# Interface mutations in a nanobody designed against ribosomal protein L29

The target is bacterial 50S ribosomal protein L29.

Target sequence: MADLKIKDITKLETWNIKELRKLRMTINNRINEFENSSKQKELAKSNPLQNKNLDELKEILEKVLKAERELTTQNR

Starting nanobody, numbered sequentially along the chain: QLQLVESGGGLVQAGGSLRLSCTASGSIRIMGWFRQGPGKEREFVAYIYIPRGFTYYADSVKGRFTISRDNAKNTLYLQMNSLKSEDTAVYYCAAESVRPDDAYVWGKGTRVTVSS

A model of the two together, with the target as the first chain:
């Protein structure tokens, strides 16, 4: 949670692969919280995932995966 | 160490079908297919995010290609139907290992040629 830098998640194409992987794993864990618990851990206000619902988390996950594969294509 | 073994490429007439396979030796979170056609940059084809089972496709293959995985065999498939000449390419299997900071691992590629 606190490990994410304050970065603009609308500009994922500027993130490096380590940052993208960290965000992906954080989103996955947050989705697991929604699916397996009625309570979710409170996130810091600066966390880009604060106040995201399950559908929004899935959308962000797709965007992160797209950004990762674009970097993978460039680094062939 | 993650290793990928691809198979299934070949020559096929337009409108035909092929099924590509990729077997991974190791734990993975993401597997997918990329391709590089003659004189073109490598492009994304299809992708599966294994922890959630989510699949993603390039617009150019939606409705024609299907990615799937056999978890018991740790094998990724790409079913390619209604093949077109523009699908001619070397197809690469790629995977993200569970190790942090590792680069994606790539197979050697399998050639698909679609003739008119």
């Amino acid at each position: 949670m606190a490990d994410l830098k304050i970065k603009d998640i609308t500009k994922l194409e500027t993130w490096n692969i380590k940052e993208l992987r960290k965000l992906r794993m954080t989103i996955n864990n947050r989705i697991n919280e929604f699916e397996n618990s009625s309570k979710q851990k409170e996130l810091a206000k600066s966390n880009p995932l604060q106040n995201k619902n399950l559908d929004e988390l899935k959308e962000i996950l797709e965007k992160v995966l797209k950004a990762e594969r674009e970097l993978t294509t460039q680094n062939r | 160490q993650l290793q990928l073994v691809e198979s299934g490429g070949g020559l096929v007439q337009a409108g035909g079908s092929l099924r590509l396979s990729c077997t991974a030796s190791g734990s993975i979170r993401i597997m997918g297919w990329f391709r590089q056609g003659p004189g073109k940059e490598r492009e994304f084809v299809a992708y599966i995010y294994i922890p959630r089972g989510f699949t993603y496709y390039a617009d150019s293959v939606k409705g024609r290609f299907t990615i799937s995985r056999d978890n018991a065999k740790n094998t990724l498939y790409l079913q390619m139907n209604s093949l077109k000449s523009e699908d001619t390419a070397v197809y690469y299997c790629a995977a993200e290992s569970v190790r942090p900071d590792d680069a994606y691992v790539w197979g050697k590629g399998t050639r698909v040629t679609v003739s008119s």

All structures and changes in binding described here are computed, not measured.

## Binder loops and framework along the target helices

Trial 1 introduces D101S into the starting nanobody, which serves as the first working design. Binder D101 lies against target K18 and forms a salt bridge with it. Predicted affinity is essentially unchanged, and the mutation is not kept. S101 only grazes target R21, which suggests that the lost salt bridge contributes little.

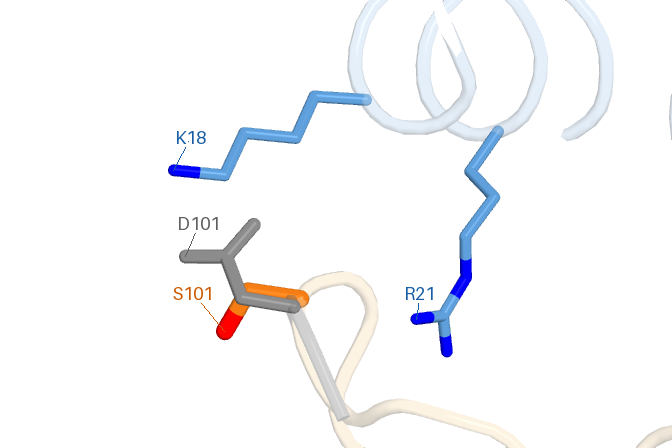
D101S beside target K18 and R21, with the old side chain in gray, the new one in orange and target residues in blue. Each close-up shows one of several predicted models, with close polar atoms joined by dashes; the discussion ignores those that don't recur across predictions.

Trial 2 tests Y49M. Binder Y49 rests against target R24, N28, L61 and L65 and hydrogen-bonds to N28. The modelled interface deteriorates, and the variant cannot be placed reliably on the target. Methionine is hydrophobic but lacks the ring and hydroxyl, which probably let tyrosine serve both the nonpolar and polar parts of this patch.

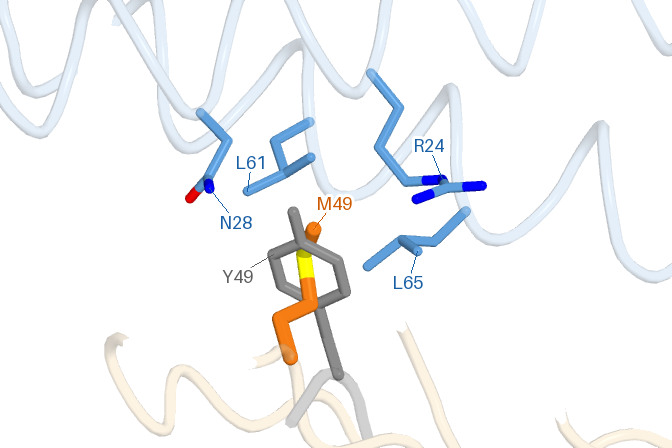
Y49M among target R24, N28, L61 and L65.

In trial 3, Y47R/Y104K replaces two binder tyrosines: Y47, which contacts target L65 and R69, and Y104, which contacts target T72. Predicted affinity decreases. No dependable pose emerges, so repulsion from the target's arginines is only a possible cause, and the two mutations cannot be judged separately.

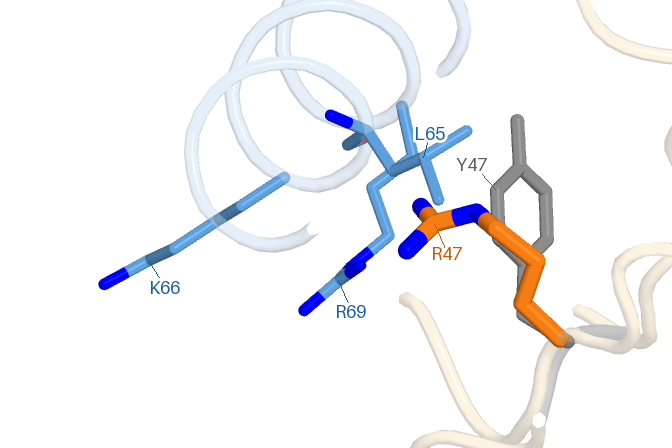
Y47R overlaid on the working design's pose, with target L65, K66 and R69.

Trial 4, R52V/E96Q, removes two charges. Binder R52 hydrogen-bonds to target N32 and pairs with target E35, while binder E96 forms salt bridges with target R21 and R24 but lies near the like charge of target E68. The modelled interface deteriorates, leaving the new contacts uncertain. Lost charge pairing at either site could be responsible.

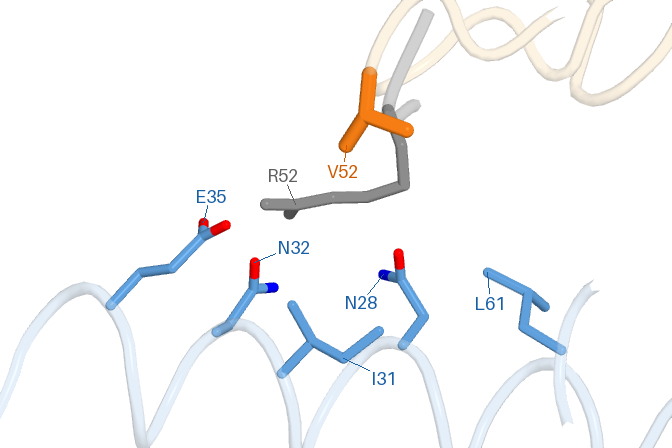
R52V superimposed on the working design's pose, near target N28, I31, N32, E35 and L61.

Y47T/Y49R, in trial 5, changes the binder tyrosines that meet at target L65, with Y47 also reaching target R69 and Y49 bonding to target N28. The result is a decrease in predicted affinity, with no well-defined complex. Plausible causes are the loss of aromatic surface and the arrival of a positive charge beside target R24.

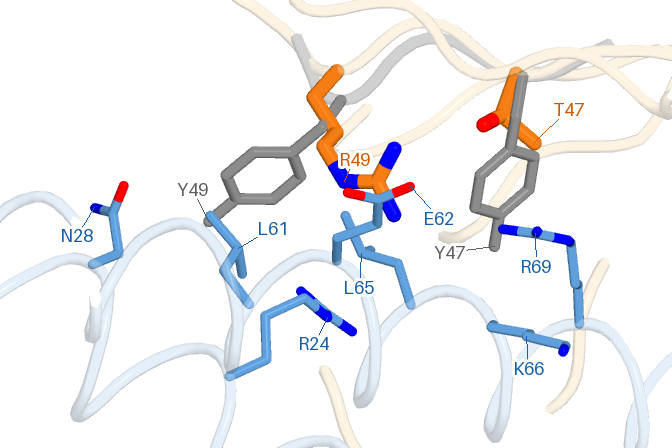
Y47T/Y49R overlaid on the working design's pose, with target residues including R24, N28, L65 and R69.

Trial 6 makes the conservative mutation D102E, at a binder residue whose backbone hydrogen-bonds to target R21. Predicted affinity decreases, and the binding geometry is unresolved. The contacts do not explain this result, since glutamate retains both the charge and the backbone atoms.

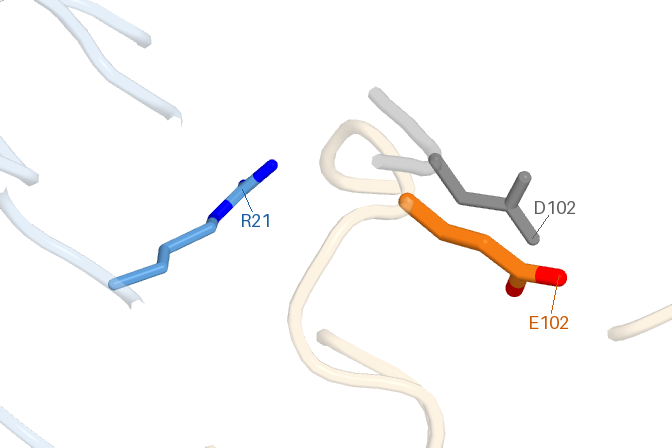
D102E next to target R21.

Trial 7 combines R29L/E96H. Binder R29 makes only glancing contact with target R24 and M25, whereas binder E96 pairs with target R21 and R24. The modelled interface deteriorates, and neither new side chain can be located with confidence. As in trial 4, losing the carboxylate at position 96 is a likely cause, although neither trial isolates it.

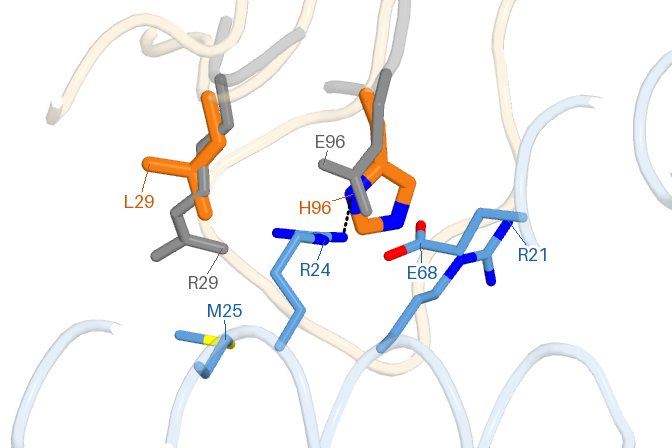
R29L/E96H with target R21, R24, M25 and E68.

In trial 8, P100V replaces a binder proline that just brushes target R21. The modelled interface is about as good as before, so proline stays. V100 forms a backbone hydrogen bond to R21, but any benefit may be offset by the loss of proline's rigidity.

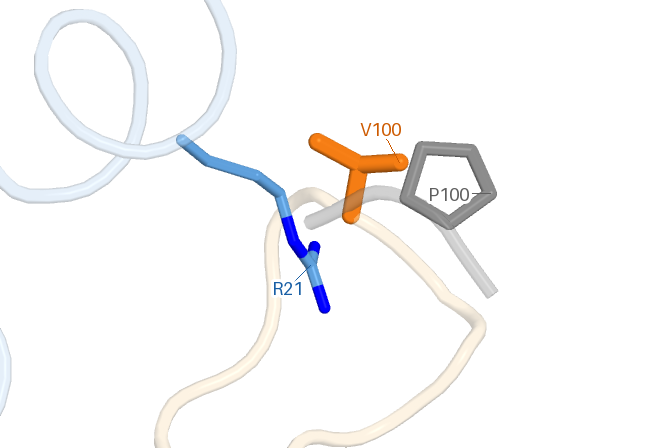
P100V beside target R21.

## The binder face around target L61, L65 and R69

Trial 9 introduces R52Y/F54Q. Binder R52 has polar contacts with target N32 and E35, and binder F54 leans on target L61. Predicted affinity decreases, and no trustworthy pose is obtained. Polar glutamine may be a poor partner for L61, or tyrosine may fit awkwardly at position 52.

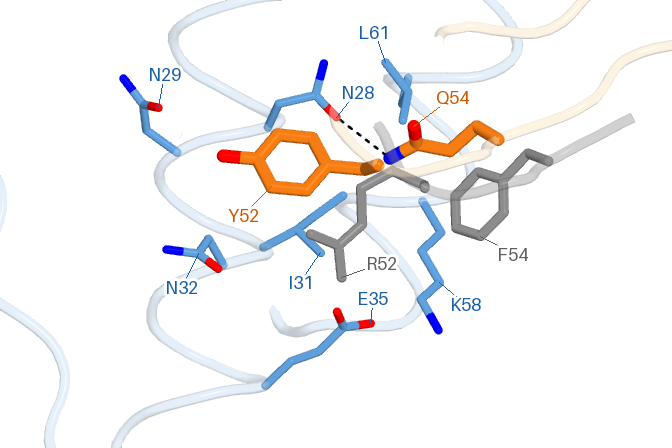
R52Y/F54Q with target residues including N28, I31, N32, E35 and L61.

Trial 10, Y49T/D101K, shortens the binder side chain that spans target R24, N28, L61 and L65 and reverses the charge facing target K18. The modelled interface deteriorates, with no clear placement of the binder. Threonine is probably too short to cover the tyrosine's patch, though the added lysine may also contribute.

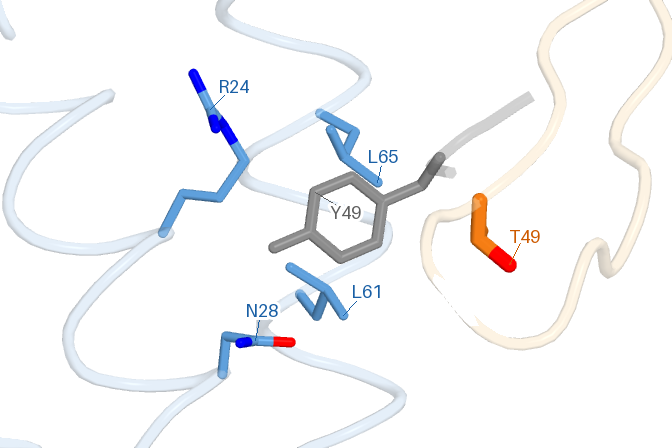
Y49T superimposed on the working design's pose, among target R24, N28, L61 and L65.

In trial 11, Y49Q/Y104F alters the same central tyrosine and removes the hydroxyl from binder Y104, which sits against target T72. Predicted affinity decreases, and the new contacts cannot be assigned. Glutamine can form hydrogen bonds but offers no ring, so the result is consistent with a need for aromatic packing at position 49. The starting nanobody remains the working design.

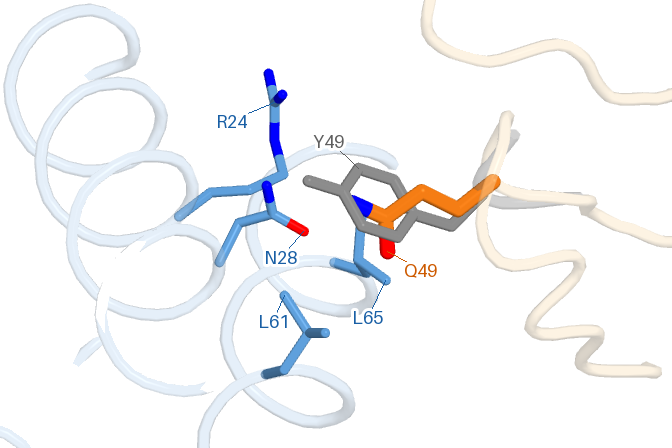
Y49Q overlaid on the working design's pose, with target R24, N28, L61 and L65.

Trial 12 tests Y47D, replacing the binder ring that lies against target L65 and R69. The modelled interface improves, and this variant becomes the working design. D47 stays in contact with R69 and now forms a salt bridge with it, while binder Y56 loses its contact with target E62. Charge pairing appears to outweigh the lost packing. Neither the arginine nor the threonine tried here earlier could supply such a bridge.

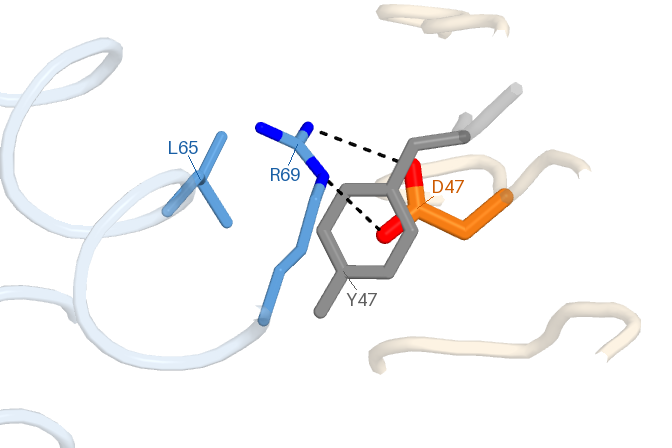
Y47D beside target L65 and R69.

Trial 13 adds R52M/D101E. Binder R52 still engages target N32 and E35, while in this working design binder D101 only skims target R21. Predicted affinity increases, and both mutations are carried forward. M52 settles against target N28 and I31, binder F54 gains contact with target E62, and E101 remains at the fringe of R21. The contacts point toward position 52, although its effect is not isolated. Flexible methionine may fit here better than valine or tyrosine, but each of those also came with a second mutation.

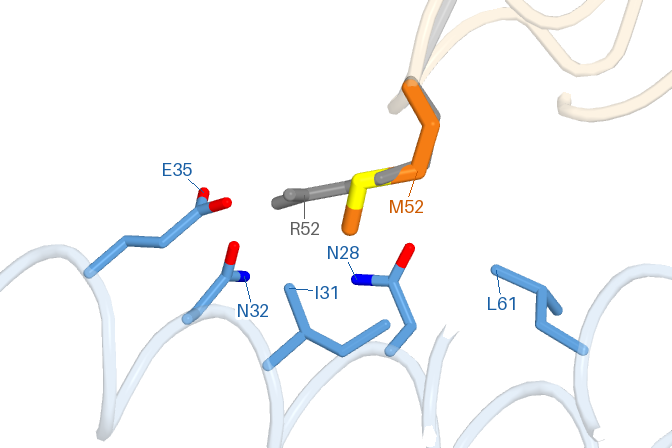
R52M near target N28, I31, N32, E35 and L61.

## Binder position 104 and the segment from 47 to 56

Trial 14, F54L/Y104D, exchanges two aromatic residues. Binder F54 touches target L61 and E62, and binder Y104 touches target T72. The modelled interface improves, so the working design takes both mutations. L54 keeps the L61 contact, and D104 forms a salt bridge with target R21. Elsewhere, binder P100 meets target M25 and binder R42 no longer has its charge close to target R76, although binder R29 approaches the like charge of target R24 and binder D102 loses its backbone bond to R21. The new salt bridge is a plausible source of the gain, but the leucine may share the credit.

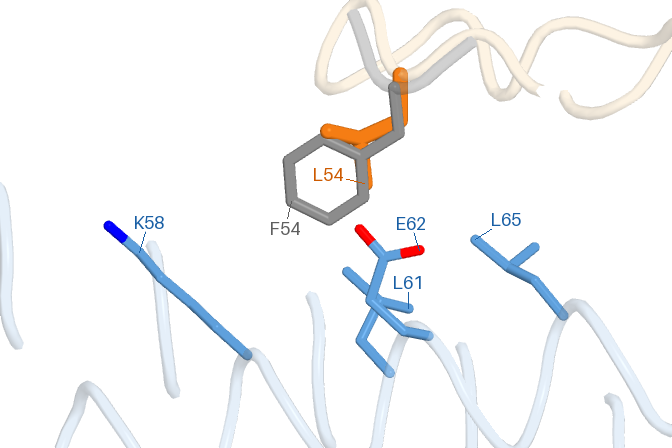
F54L with target K58, L61, E62 and L65.

In trial 15, D47Y/D104Q puts neutral residues in place of the binder aspartates that pair with target R69 and R21, respectively. Predicted affinity decreases sharply, and the aspartates are retained. The variant has no reliable bound arrangement. The size of the loss suggests that one or both salt bridges are important to this design.

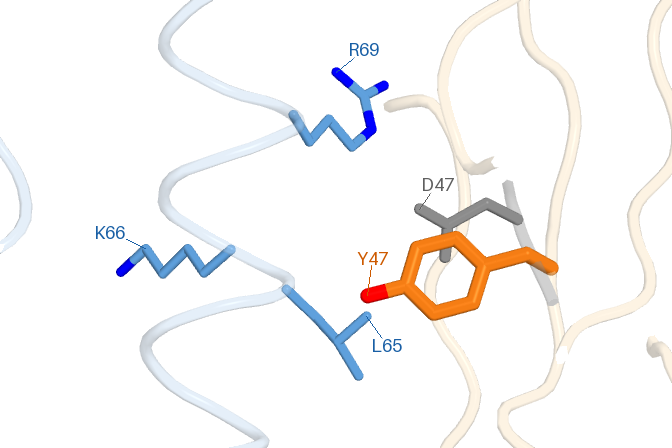
D47Y beside target L65, K66 and R69.

Trial 16 tests Y56Q/D104R. Binder Y56 now rests on target R69, and binder D104 pairs with target R21. The modelled interface deteriorates greatly, and neither mutation is kept. Q56 hydrogen-bonds to R69 and to the backbone of target E62, while R104 hydrogen-bonds to target T72. Binder F34 trades T72 for R69 and binder L54 reaches E62, but binder I30 leaves target R24 and binder R42 loses its bond to the T72 backbone. The new hydrogen bonds apparently cannot make up for the lost salt bridge and disturbed packing.

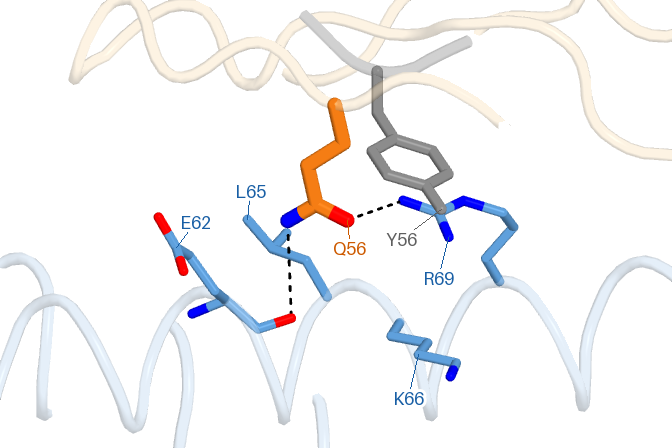
Y56Q with target E62, L65, K66 and R69.

## The complete interface

The best design overall is that of trial 14, which carries Y47D/R52M/F54L/D101E/Y104D. Its predicted affinity is far higher than that of the starting nanobody, and its interface is modelled with moderate confidence.

Final nanobody sequence: QLQLVESGGGLVQAGGSLRLSCTASGSIRIMGWFRQGPGKEREFVADIYIPMGLTYYADSVKGRFTISRDNAKNTLYLQMNSLKSEDTAVYYCAAESVRPEDADVWGKGTRVTVSS

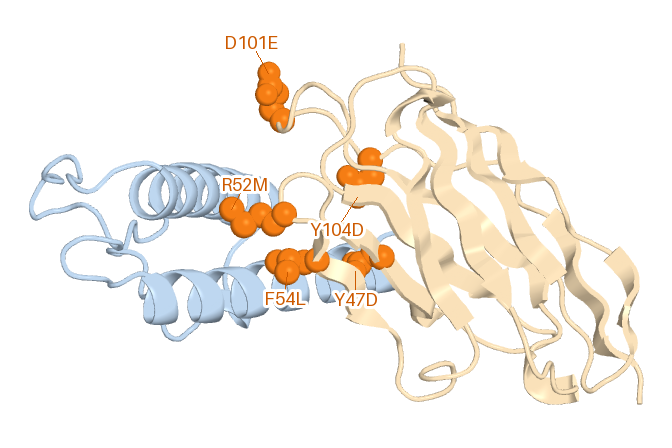
The whole final complex, with the target in pale blue, the binder in pale orange and side chains that differ from the start as orange spheres.

The predictions favor a binder that meets the target's arginines with acidic side chains: D47 opposite target R69, E96 opposite target R21 and R24, and D104 opposite R21. Of these, only D47 is supported by a single mutation. They also favor tyrosine at binder position 49, where it covers target R24, L61 and L65 and hydrogen-bonds to target N28.

Beside it, nonpolar side chains appear suitable, with binder M52 against target N28 and I31 and binder L54 against target L61. Binder Y56 and F44 lie on target R69, binder I30 lies on target R24 and L65, and binder F34, R42 and W106 hold the region around target T72, although most of these supporting positions are untested. Binder position 101 seems tolerant of serine or glutamate.

The predictions argue against replacing binder Y49 or lengthening binder D102. On the less direct evidence of paired mutations, they also disfavor removing the negative charge at position 96, putting glutamine at 54 or 56, and placing a positive charge at 47 or 104.